# Reading an antibody interface with acylphosphatase

The antibody Fv studied here covers a patch of acylphosphatase from Pseudomonadota where helices lie beside β-strands. Small hydrophobic side chains share this surface with long polar and charged ones.

Target sequence: MEIRHLIITGRVQGVCYRASMTQEAQRLGVTGWVRNRHDGSVEAMIAGAPEAVAAQIAWSRSGPPAARVEQVAVEPGEGEYIGFTQLPTA

Starting antibody: VH: QVQLVQSGAEVKKPGASVKVSCKAFGYTFTFYLIHWVRQAPGQGLEWVGWIIVLYGNENYAQKFQGRVTMTRDTSISTAYMELSRLRSDDTAVYYCARADVTDSVLDIWGQGTMVTVSS VL: DIQMTQSPSSVSASVGDRVTIACRASESIWSILNWYQQRPGKAPQLLIYAASSLQSGVPSRFSGSGSGTDFTLTINSLQPEDFATYYCQQNKGLPFTFGGGTKLEIK

Computed backbone of the complex, before any changes:
Amino acid sequence: MEIRHLIITGRVQGVCYRASMTQEAQRLGVTGWVRNRHDGSVEAMIAGAPEAVAAQIAWSRSGPPAARVEQVAVEPGEGEYIGFTQLPTA
Amino acid sequence: QVQLVQSGAEVKKPGASVKVSCKAFGYTFTFYLIHWVRQAPGQGLEWVGWIIVLYGNENYAQKFQGRVTMTRDTSISTAYMELSRLRSDDTAVYYCARADVTDSVLDIWGQGTMVTVSS
Amino acid sequence: DIQMTQSPSSVSASVGDRVTIACRASESIWSILNWYQQRPGKAPQLLIYAASSLQSGVPSRFSGSGSGTDFTLTINSLQPEDFATYYCQQNKGLPFTFGGGTKLEIK
Repeated sequence: MEIRHLIITGRVQGVCYRASMTQEAQRLGVTGWVRNRHDGSVEAMIAGAPEAVAAQIAWSRSGPPAARVEQVAVEPGEGEYIGFTQLPTA
Repeated sequence: QVQLVQSGAEVKKPGASVKVSCKAFGYTFTFYLIHWVRQAPGQGLEWVGWIIVLYGNENYAQKFQGRVTMTRDTSISTAYMELSRLRSDDTAVYYCARADVTDSVLDIWGQGTMVTVSS
Repeated sequence: DIQMTQSPSSVSASVGDRVTIACRASESIWSILNWYQQRPGKAPQLLIYAASSLQSGVPSRFSGSGSGTDFTLTINSLQPEDFATYYCQQNKGLPFTFGGGTKLEIK
């Protein structure tokens, strides 16, 4: 079980990033959450098997077709999650 | 054995372009990123950019934006960096290095390709 | 850009010595800091990642510490093969940036 906290920067809001990330997480069996931040970044907490978390991060560096991802900063995360949820902007 | 093998040294004139290749062995090429880092003679290391091998997306340091193109051919496990409009201060050893997608840590480096730009 | 400042730029030491190299970031990089060793004429090699995690195959005399902006690489009981140049690197923000390097020379 791996848990990772992500900050995703670039043109990543208003491009269906959160919805697409949620769909990918469901496909991979990854739990956690994703939200927009007021500074224009996307923030996520992701949890799952090591290979599933790695696959989610790989996808996050590309994003949906309309996105232009610049960086995904990754650090250890924490918490327990059922499902994958979109949270309000913070 | 895991390794990255780069193309040989190049001598170019100002204004020309160079394309350096980086062939991967011993691991699944599409599971990693390839970064490019350069080192001018007697100087430190400078990040040029990266490519996500699986998706083909790239990101370049701003000083190289518009002059560098990073590509890959997954059928032969090879990444490429092309640098155009060469100047004398582009003279450096150019390294490719792989990184896993999670930490983006450069764990395996190629041997380096010396690119010399002179009149 | 996140500036990485390494000190000292060079150090002379003897086999068996303990050496400490500092690296400072211009803003917090959390613990997303790596250390590389470069022997003369060779490509860099990863020593430490995530500030303090030892890469597989790296001797335990190497250690890293720090978080936020201040980081340290320590080499206990210096060996002949450790005479090289050491670079820190942040990969929290783009562009990824390296410190200026610390050349470790035999006294």

Numbering runs sequentially along each chain and follows no antibody scheme. All structures are computer models, and every effect on binding is predicted from them rather than measured. Each design is compared with its parent sequence, the best so far, and its mutations carry forward only if it improves on that parent.

## The light-chain loops and the target strand

Q: What happens with light-chain Ile32Tyr, in CDR-L1?

A: It is predicted to strengthen binding and joins the parent sequence. Isoleucine only grazes target Ala73 and Val74, whereas the longer tyrosine rests against target Gln71.

The whole antibody also shifts. Heavy-chain Phe31, Ile52 and Leu54 now meet target Glu51, Ala58 and Ala55, respectively, while some packing against target Ile57, Ser62 and Ala73 is lost. The benefit may owe as much to this reseating as to the ring itself.

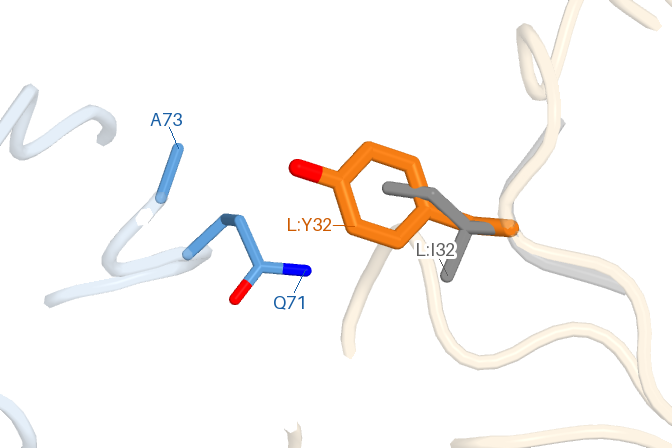
Light-chain Ile32Tyr near target Gln71 and Ala73, with the old binder laid onto the new pose, the old side chain gray, the new one orange and target residues blue. These views use one predicted model apiece and draw its polar contacts as dashes; only those that persist from model to model count as bonds in the text.

Q: How does light-chain Lys92Tyr, in CDR-L3, fare?

A: The mutation is predicted to be strongly deleterious. Both residues hydrogen-bond to target Gln71 through their backbone, and tyrosine adds packing against it. These contacts do not explain the loss, but they show that extra contact need not make a better design.

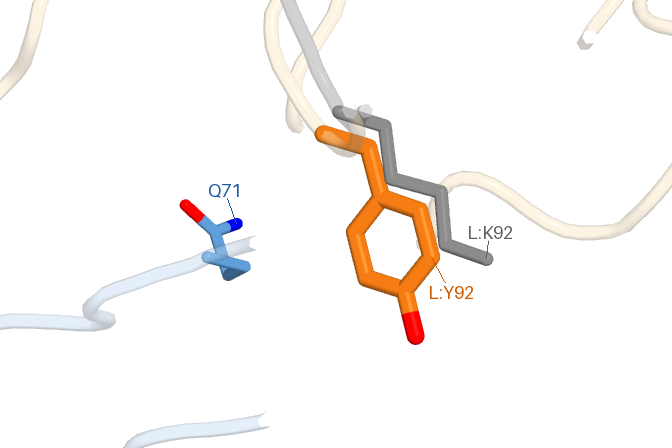
Light-chain Lys92Tyr beside target Gln71.

## The heavy-chain loops and neighboring CDR-L3

Q: What follows from heavy-chain Ile52Phe in CDR-H2 together with heavy-chain Thr102Tyr in CDR-H3?

A: Binding is predicted to weaken greatly. In the parent, the isoleucine sits against target Ala58, Arg61 and Ser62, and the threonine backbone hydrogen-bonds to that arginine. The variant cannot be placed reliably on the target. Two aromatic rings may crowd this region, though either mutation could be responsible.

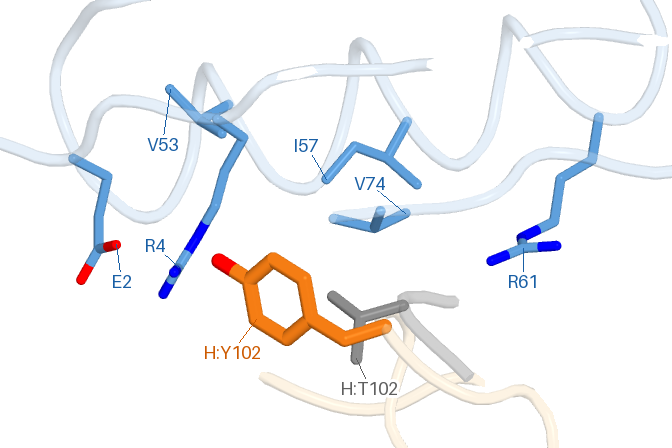
Heavy-chain Thr102Tyr with target residues including Arg4, Ile57, Arg61 and Val74.

Q: What about heavy-chain Leu54Ile in CDR-H2 with heavy-chain Asp103Ser in CDR-H3?

A: This pair is predicted to be highly deleterious. Isoleucine touches target Ala55 as leucine does, and serine, like aspartate, only brushes target Arg61. Heavy-chain Thr102 even gains contact with target Val74. The design moves a side-chain branch and removes a negative charge, but its contacts offer no clear cause.

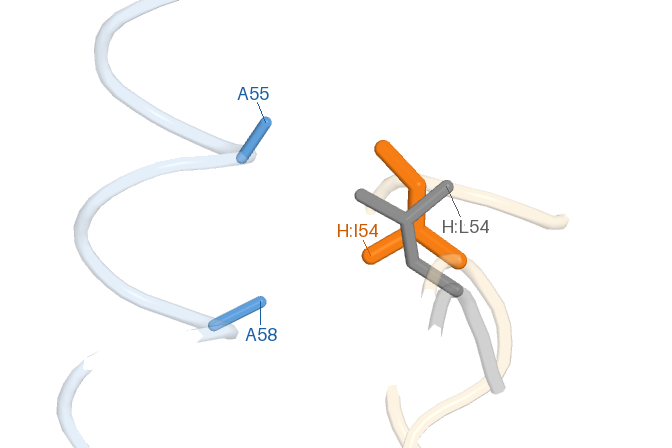
Heavy-chain Leu54Ile beside target Ala55 and Ala58.

Q: How do light-chain Asn91Ser and Lys92Tyr behave together in CDR-L3?

A: They are predicted to weaken binding sharply. Both parent residues use their backbones to hydrogen-bond to target Gln71, and the variant has no dependable binding geometry. Side chains can influence how a loop presents its backbone, which may matter here. The tyrosine alone is already very costly in this parent, so the serine's effect is unknown.

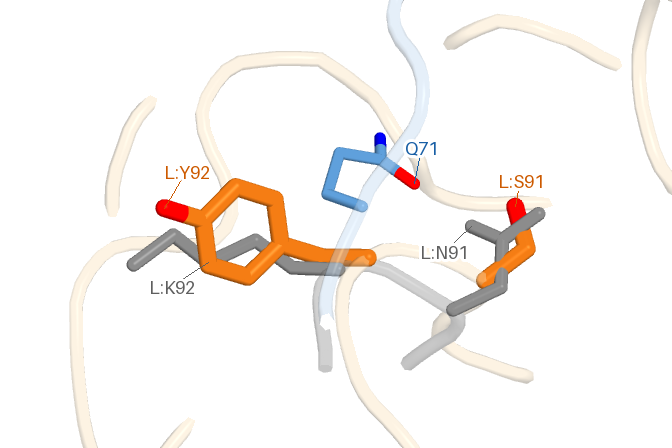
Light-chain Asn91Ser and Lys92Tyr near target Gln71.

Q: What comes of heavy-chain Ser104Asp in CDR-H3 plus light-chain Gly93Arg in CDR-L3?

A: The combination is predicted to be strongly beneficial, and both mutations enter the parent sequence. Serine's hydrogen bond to target Arg61 gives way to packing and a salt bridge from aspartate. Glycine scarcely reaches target Glu70, while arginine lies against it. Each new side chain faces an opposite charge, a plausible advantage, although neither can be credited separately.

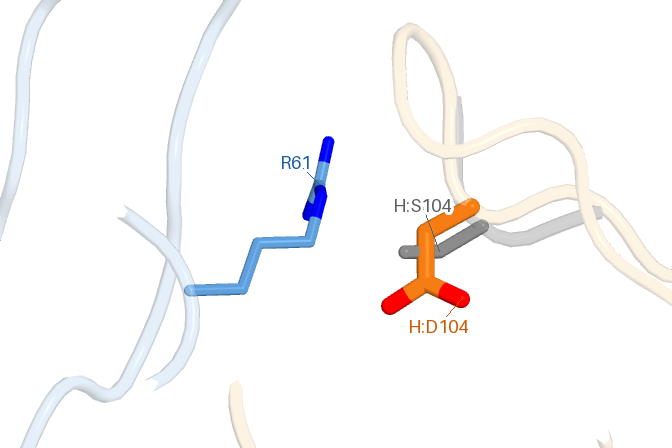
Heavy-chain Ser104Asp beside target Arg61.

## The target helices and the start of the strand

Q: What is the effect of heavy-chain Tyr55His, in CDR-H2, with light-chain Arg93Lys?

A: Predicted binding is much weaker. The tyrosine hydrogen-bonds to target Glu24 and nestles against target Glu24, Ala58 and Trp59, but the smaller histidine keeps only the tryptophan contact. Lysine hardly reaches target Glu70, and heavy-chain Leu33 and Ile52 lose contact with target Arg61 and Ser62, respectively. The interface appears to loosen in several places.

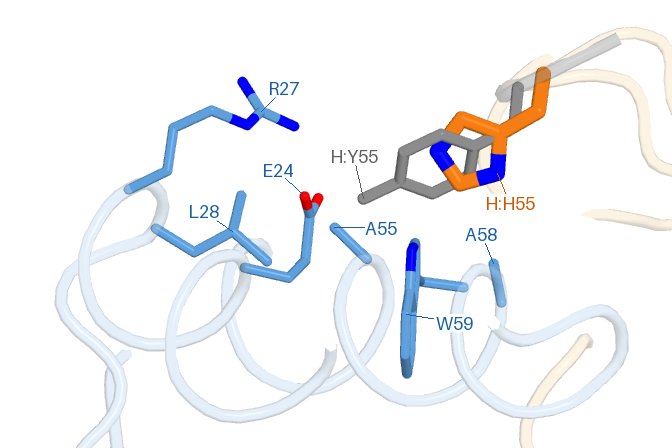
Heavy-chain Tyr55His with target residues including Glu24, Ala58 and Trp59.

Q: And if the same positions receive heavy-chain Tyr55Asn and light-chain Arg93Glu?

A: A large deleterious effect is predicted. No trustworthy complex emerges, so the explanation rests on the parent. Asparagine probably cannot span target Glu24 and Trp59 as tyrosine does, and the new glutamate may be repelled by target Glu70.

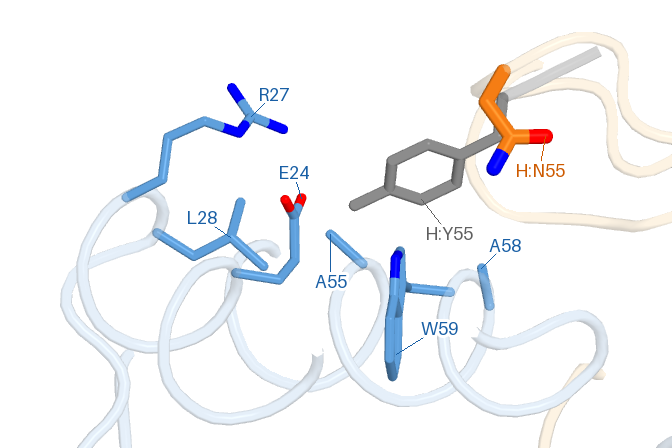
Heavy-chain Tyr55Asn, laid onto the parent's pose, near target Glu24, Ala58 and Trp59.

Q: What happens when heavy-chain Thr102Leu accompanies light-chain Lys92Tyr?

A: The design is predicted to be neutral, so the parent sequence stays. Both positions keep their backbone hydrogen bonds, to target Arg61 and Gln71 respectively. Tyrosine adds packing against that glutamine, while heavy-chain Val101 loses touch with target Ile57. The tyrosine's earlier penalty is not evident here: leucine may offset it, or the updated parent may tolerate it better.

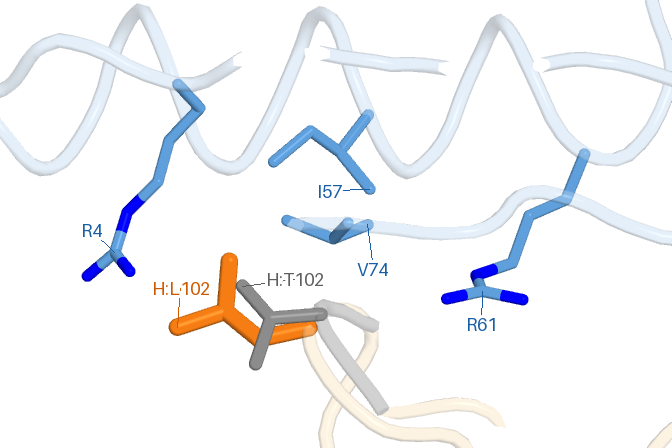
Heavy-chain Thr102Leu among target Arg4, Ile57, Arg61 and Val74.

Q: How does heavy-chain Asp104Thr with light-chain Arg93Lys compare?

A: Predicted binding is essentially unchanged, and neither mutation is kept. Threonine loses the salt bridge but still leans on target Arg61, and lysine maintains contact with target Glu70. Heavy-chain Trp50 takes over from heavy-chain Leu33 against target Arg61.

The salt bridge therefore seems dispensable in this setting. Tolerance of lysine here also suggests that heavy-chain Tyr55His is the main liability in their earlier pairing.

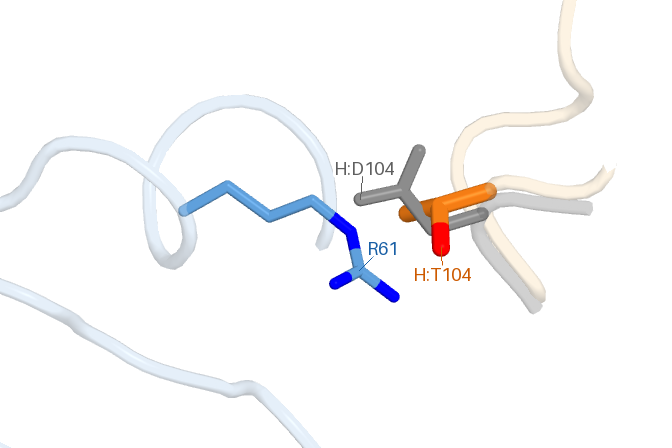
Heavy-chain Asp104Thr beside target Arg61.

## The helix around target Ala58

Q: What does heavy-chain Ile52Met do by itself?

A: It is predicted to weaken binding severely. Isoleucine fits against target Ala58, Arg61 and Ser62, whereas the methionine variant finds no convincing placement. Both residues are hydrophobic, so compact, branched shape probably matters. That reading also fits the design containing phenylalanine here.

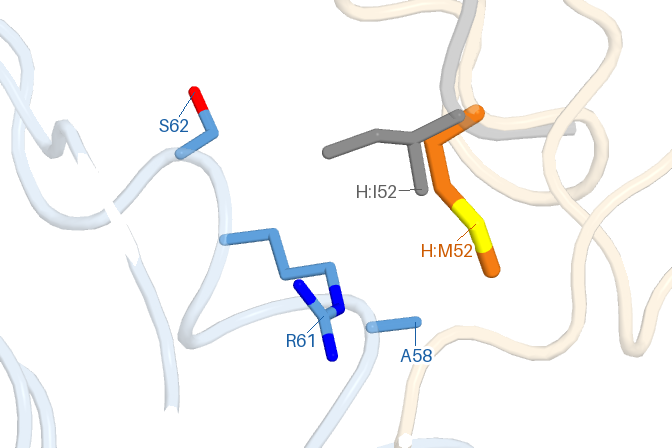
Heavy-chain Ile52Met, laid onto the parent's pose, near target Ala58, Arg61 and Ser62.

Q: What results from heavy-chain Val101Trp, in CDR-H3, with light-chain Tyr32Ile?

A: Together they are predicted to be very deleterious. Valine lies against target Ala54, Ile57 and Ala58 while its backbone hydrogen-bonds to target Arg61. The tyrosine, in this parent, only skims target Gln71 and Ala73. The variant's contacts are too uncertain to read. Tryptophan may be too bulky so near the helix, but the design also undoes an earlier beneficial mutation.

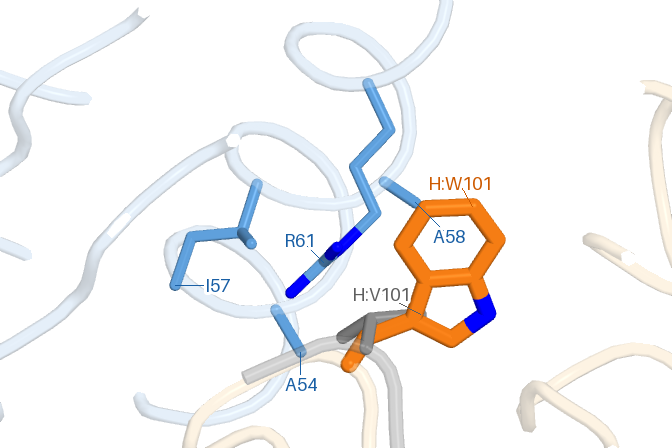
Heavy-chain Val101Trp among target Ala54, Ile57, Ala58 and Arg61.

Q: How does heavy-chain Leu54Thr fare?

A: It is predicted to weaken binding. Leucine covers target Ala55, while threonine gives up that contact and just grazes target Ala58. A shorter, more polar side chain is probably a poorer partner for the alanine's methyl group.

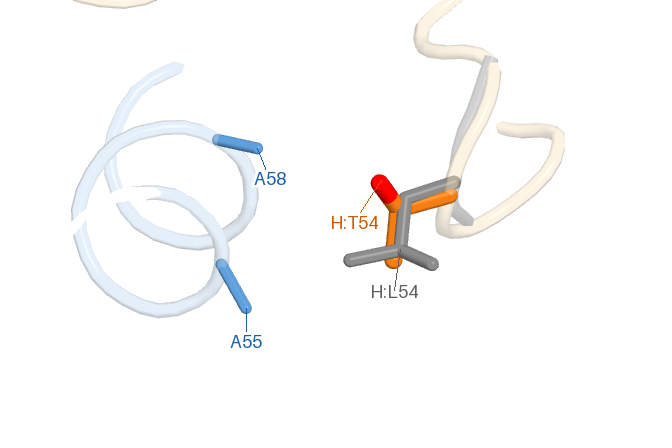
Heavy-chain Leu54Thr beside target Ala55 and Ala58.

Q: What about heavy-chain Asn57Asp, in CDR-H2, with heavy-chain Asp103Ser?

A: The pair is predicted to be deleterious. The new aspartate preserves asparagine's hydrogen bond and packing with target Ser62, and the other position stays at the fringe of target Arg61. The contacts leave the result unexplained. Both designs containing heavy-chain Asp103Ser lose ground, but neither tests it alone.

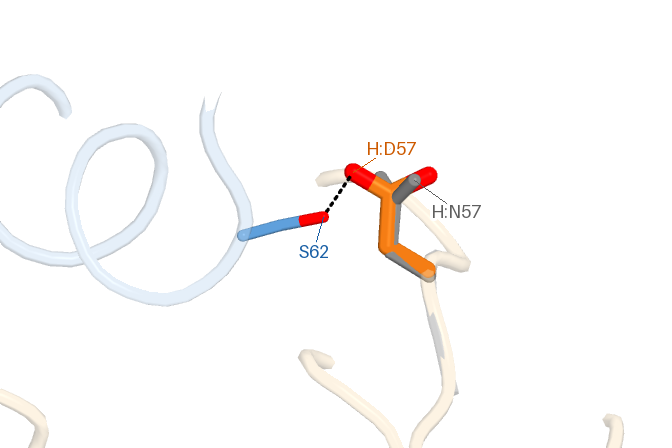
Heavy-chain Asn57Asp beside target Ser62.

Q: What is the effect of heavy-chain Tyr55Glu alone?

A: Binding is predicted to become far weaker, and the complex cannot be modelled with confidence. Glutamate has no ring to lay against target Ala58 and Trp59, and it would bring negative charge toward target Glu24, the tyrosine's hydrogen-bond partner. This single mutation is the most direct evidence that the tyrosine matters.

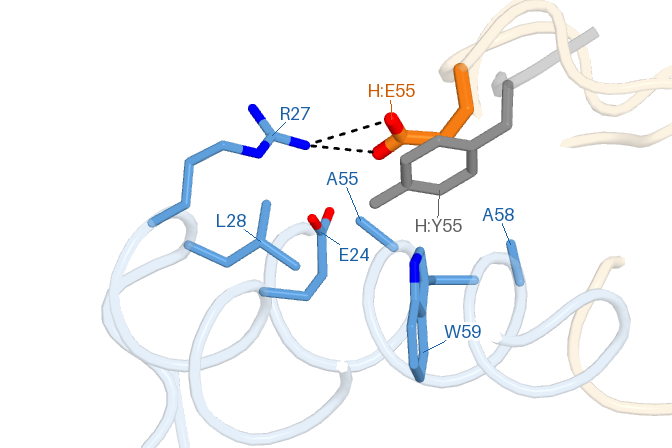
Heavy-chain Tyr55Glu with target residues including Glu24, Ala58 and Trp59.

## Target Arg61 and its surroundings

Q: What happens with heavy-chain Trp50Tyr and Ile52Met, both in CDR-H2?

A: The predicted effect is strongly deleterious. In the parent, tryptophan lightly touches target Arg61 and isoleucine sits against the helix carrying it. The variant's position on the target is unresolved. Methionine alone is already very costly, so all that can be said of the tyrosine is that it does not rescue the design.

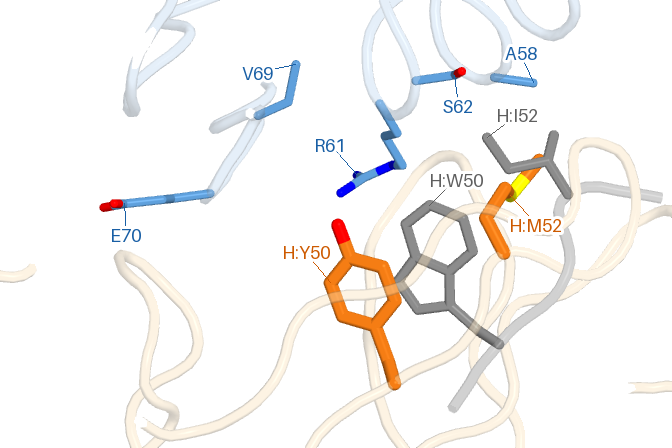
Heavy-chain Trp50Tyr and Ile52Met with target residues including Ala58, Arg61 and Ser62.

Q: What follows from heavy-chain Thr102Ile with light-chain Trp30Ser, in CDR-L1?

A: This design is predicted to strengthen binding and becomes the parent sequence. Isoleucine keeps the backbone hydrogen bond to target Arg61 and adds hydrophobic contact with target Val74. Light-chain Lys92 also gains packing against target Gln71. Neither the parent's tryptophan nor the new serine has a lasting target contact. Isoleucine is thus the more visible explanation, but the two effects are not separated.

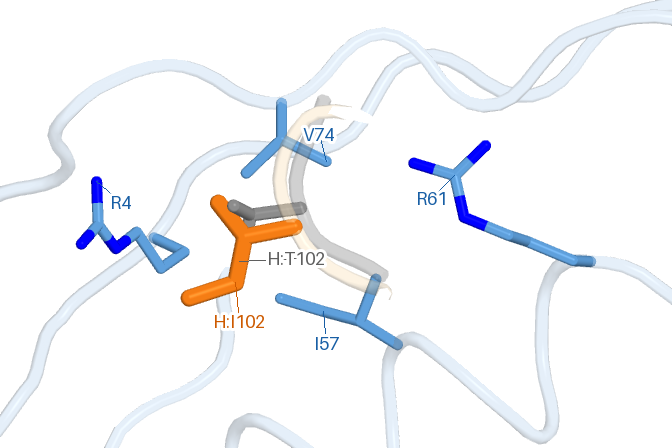
Heavy-chain Thr102Ile among target Arg4, Ile57, Arg61 and Val74.

Q: How do heavy-chain Tyr55Asp and Asp104Pro behave together?

A: They are predicted to weaken binding greatly, and no reliable bound arrangement appears. The parent's tyrosine hydrogen-bonds to target Glu24 and the backbone of target Ala55, alongside its ring contacts, and a short acid is unlikely to replace it. Proline removes the charge that pairs with target Arg61 and may also distort CDR-H3.

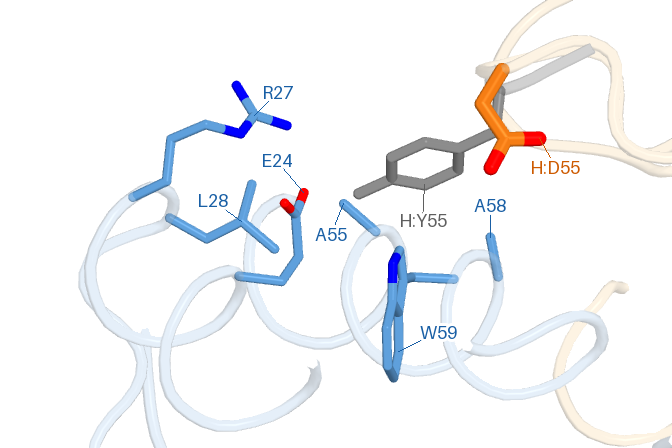
Heavy-chain Tyr55Asp, laid onto the parent's pose, near target Glu24, Ala55 and Trp59.

## The whole interface

The best design carries heavy-chain Thr102Ile and Ser104Asp with light-chain Trp30Ser, Ile32Tyr and Gly93Arg. It is predicted to bind far more strongly than the starting antibody, and its interface is modelled with confidence.

Final antibody: VH: QVQLVQSGAEVKKPGASVKVSCKAFGYTFTFYLIHWVRQAPGQGLEWVGWIIVLYGNENYAQKFQGRVTMTRDTSISTAYMELSRLRSDDTAVYYCARADVIDDVLDIWGQGTMVTVSS VL: DIQMTQSPSSVSASVGDRVTIACRASESISSYLNWYQQRPGKAPQLLIYAASSLQSGVPSRFSGSGSGTDFTLTINSLQPEDFATYYCQQNKRLPFTFGGGTKLEIK

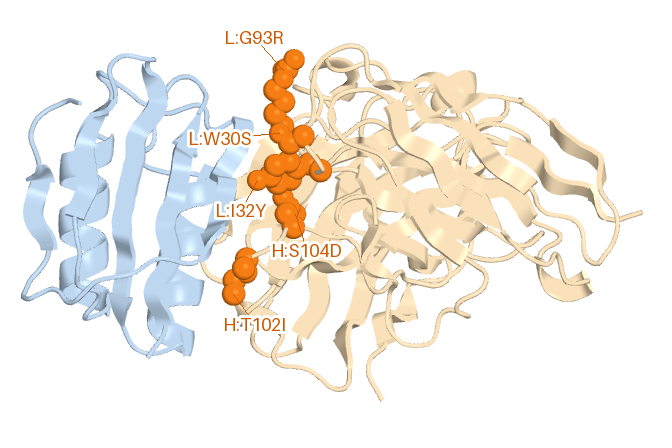
The final complex, with the target pale blue, the antibody pale orange and side chains that differ from the start as orange spheres.

Against the target helices, the predictions favor closely fitted shapes. Heavy-chain Tyr55 supplies a ring for target Trp59 and a hydrogen bond for target Glu24. Branched hydrophobic heavy-chain Ile52, Leu54 and Val101 cover the alanine-rich surface, and heavy-chain Asn57 hydrogen-bonds to target Ser62.

Around target Arg61, the favored design offers backbone hydrogen bonds from heavy-chain positions 101 and 102, with isoleucine at the latter reaching target Val74. It also sets heavy-chain Asp104 against that arginine and positively charged light-chain Arg93 against target Glu70, although threonine and lysine together do about as well. Near target Gln71, the predictions favor light-chain Tyr32 and give no reason to replace light-chain Asn91 or Lys92.

The clearest things to avoid are methionine at heavy-chain position 52, threonine at 54 and glutamate at 55, while light-chain Tyr92 carries a risk that depends on context. Paired mutations argue more tentatively against other replacements of heavy-chain Tyr55, aromatic bulk at heavy-chain positions 52, 101 and 102, and an acid facing target Glu70.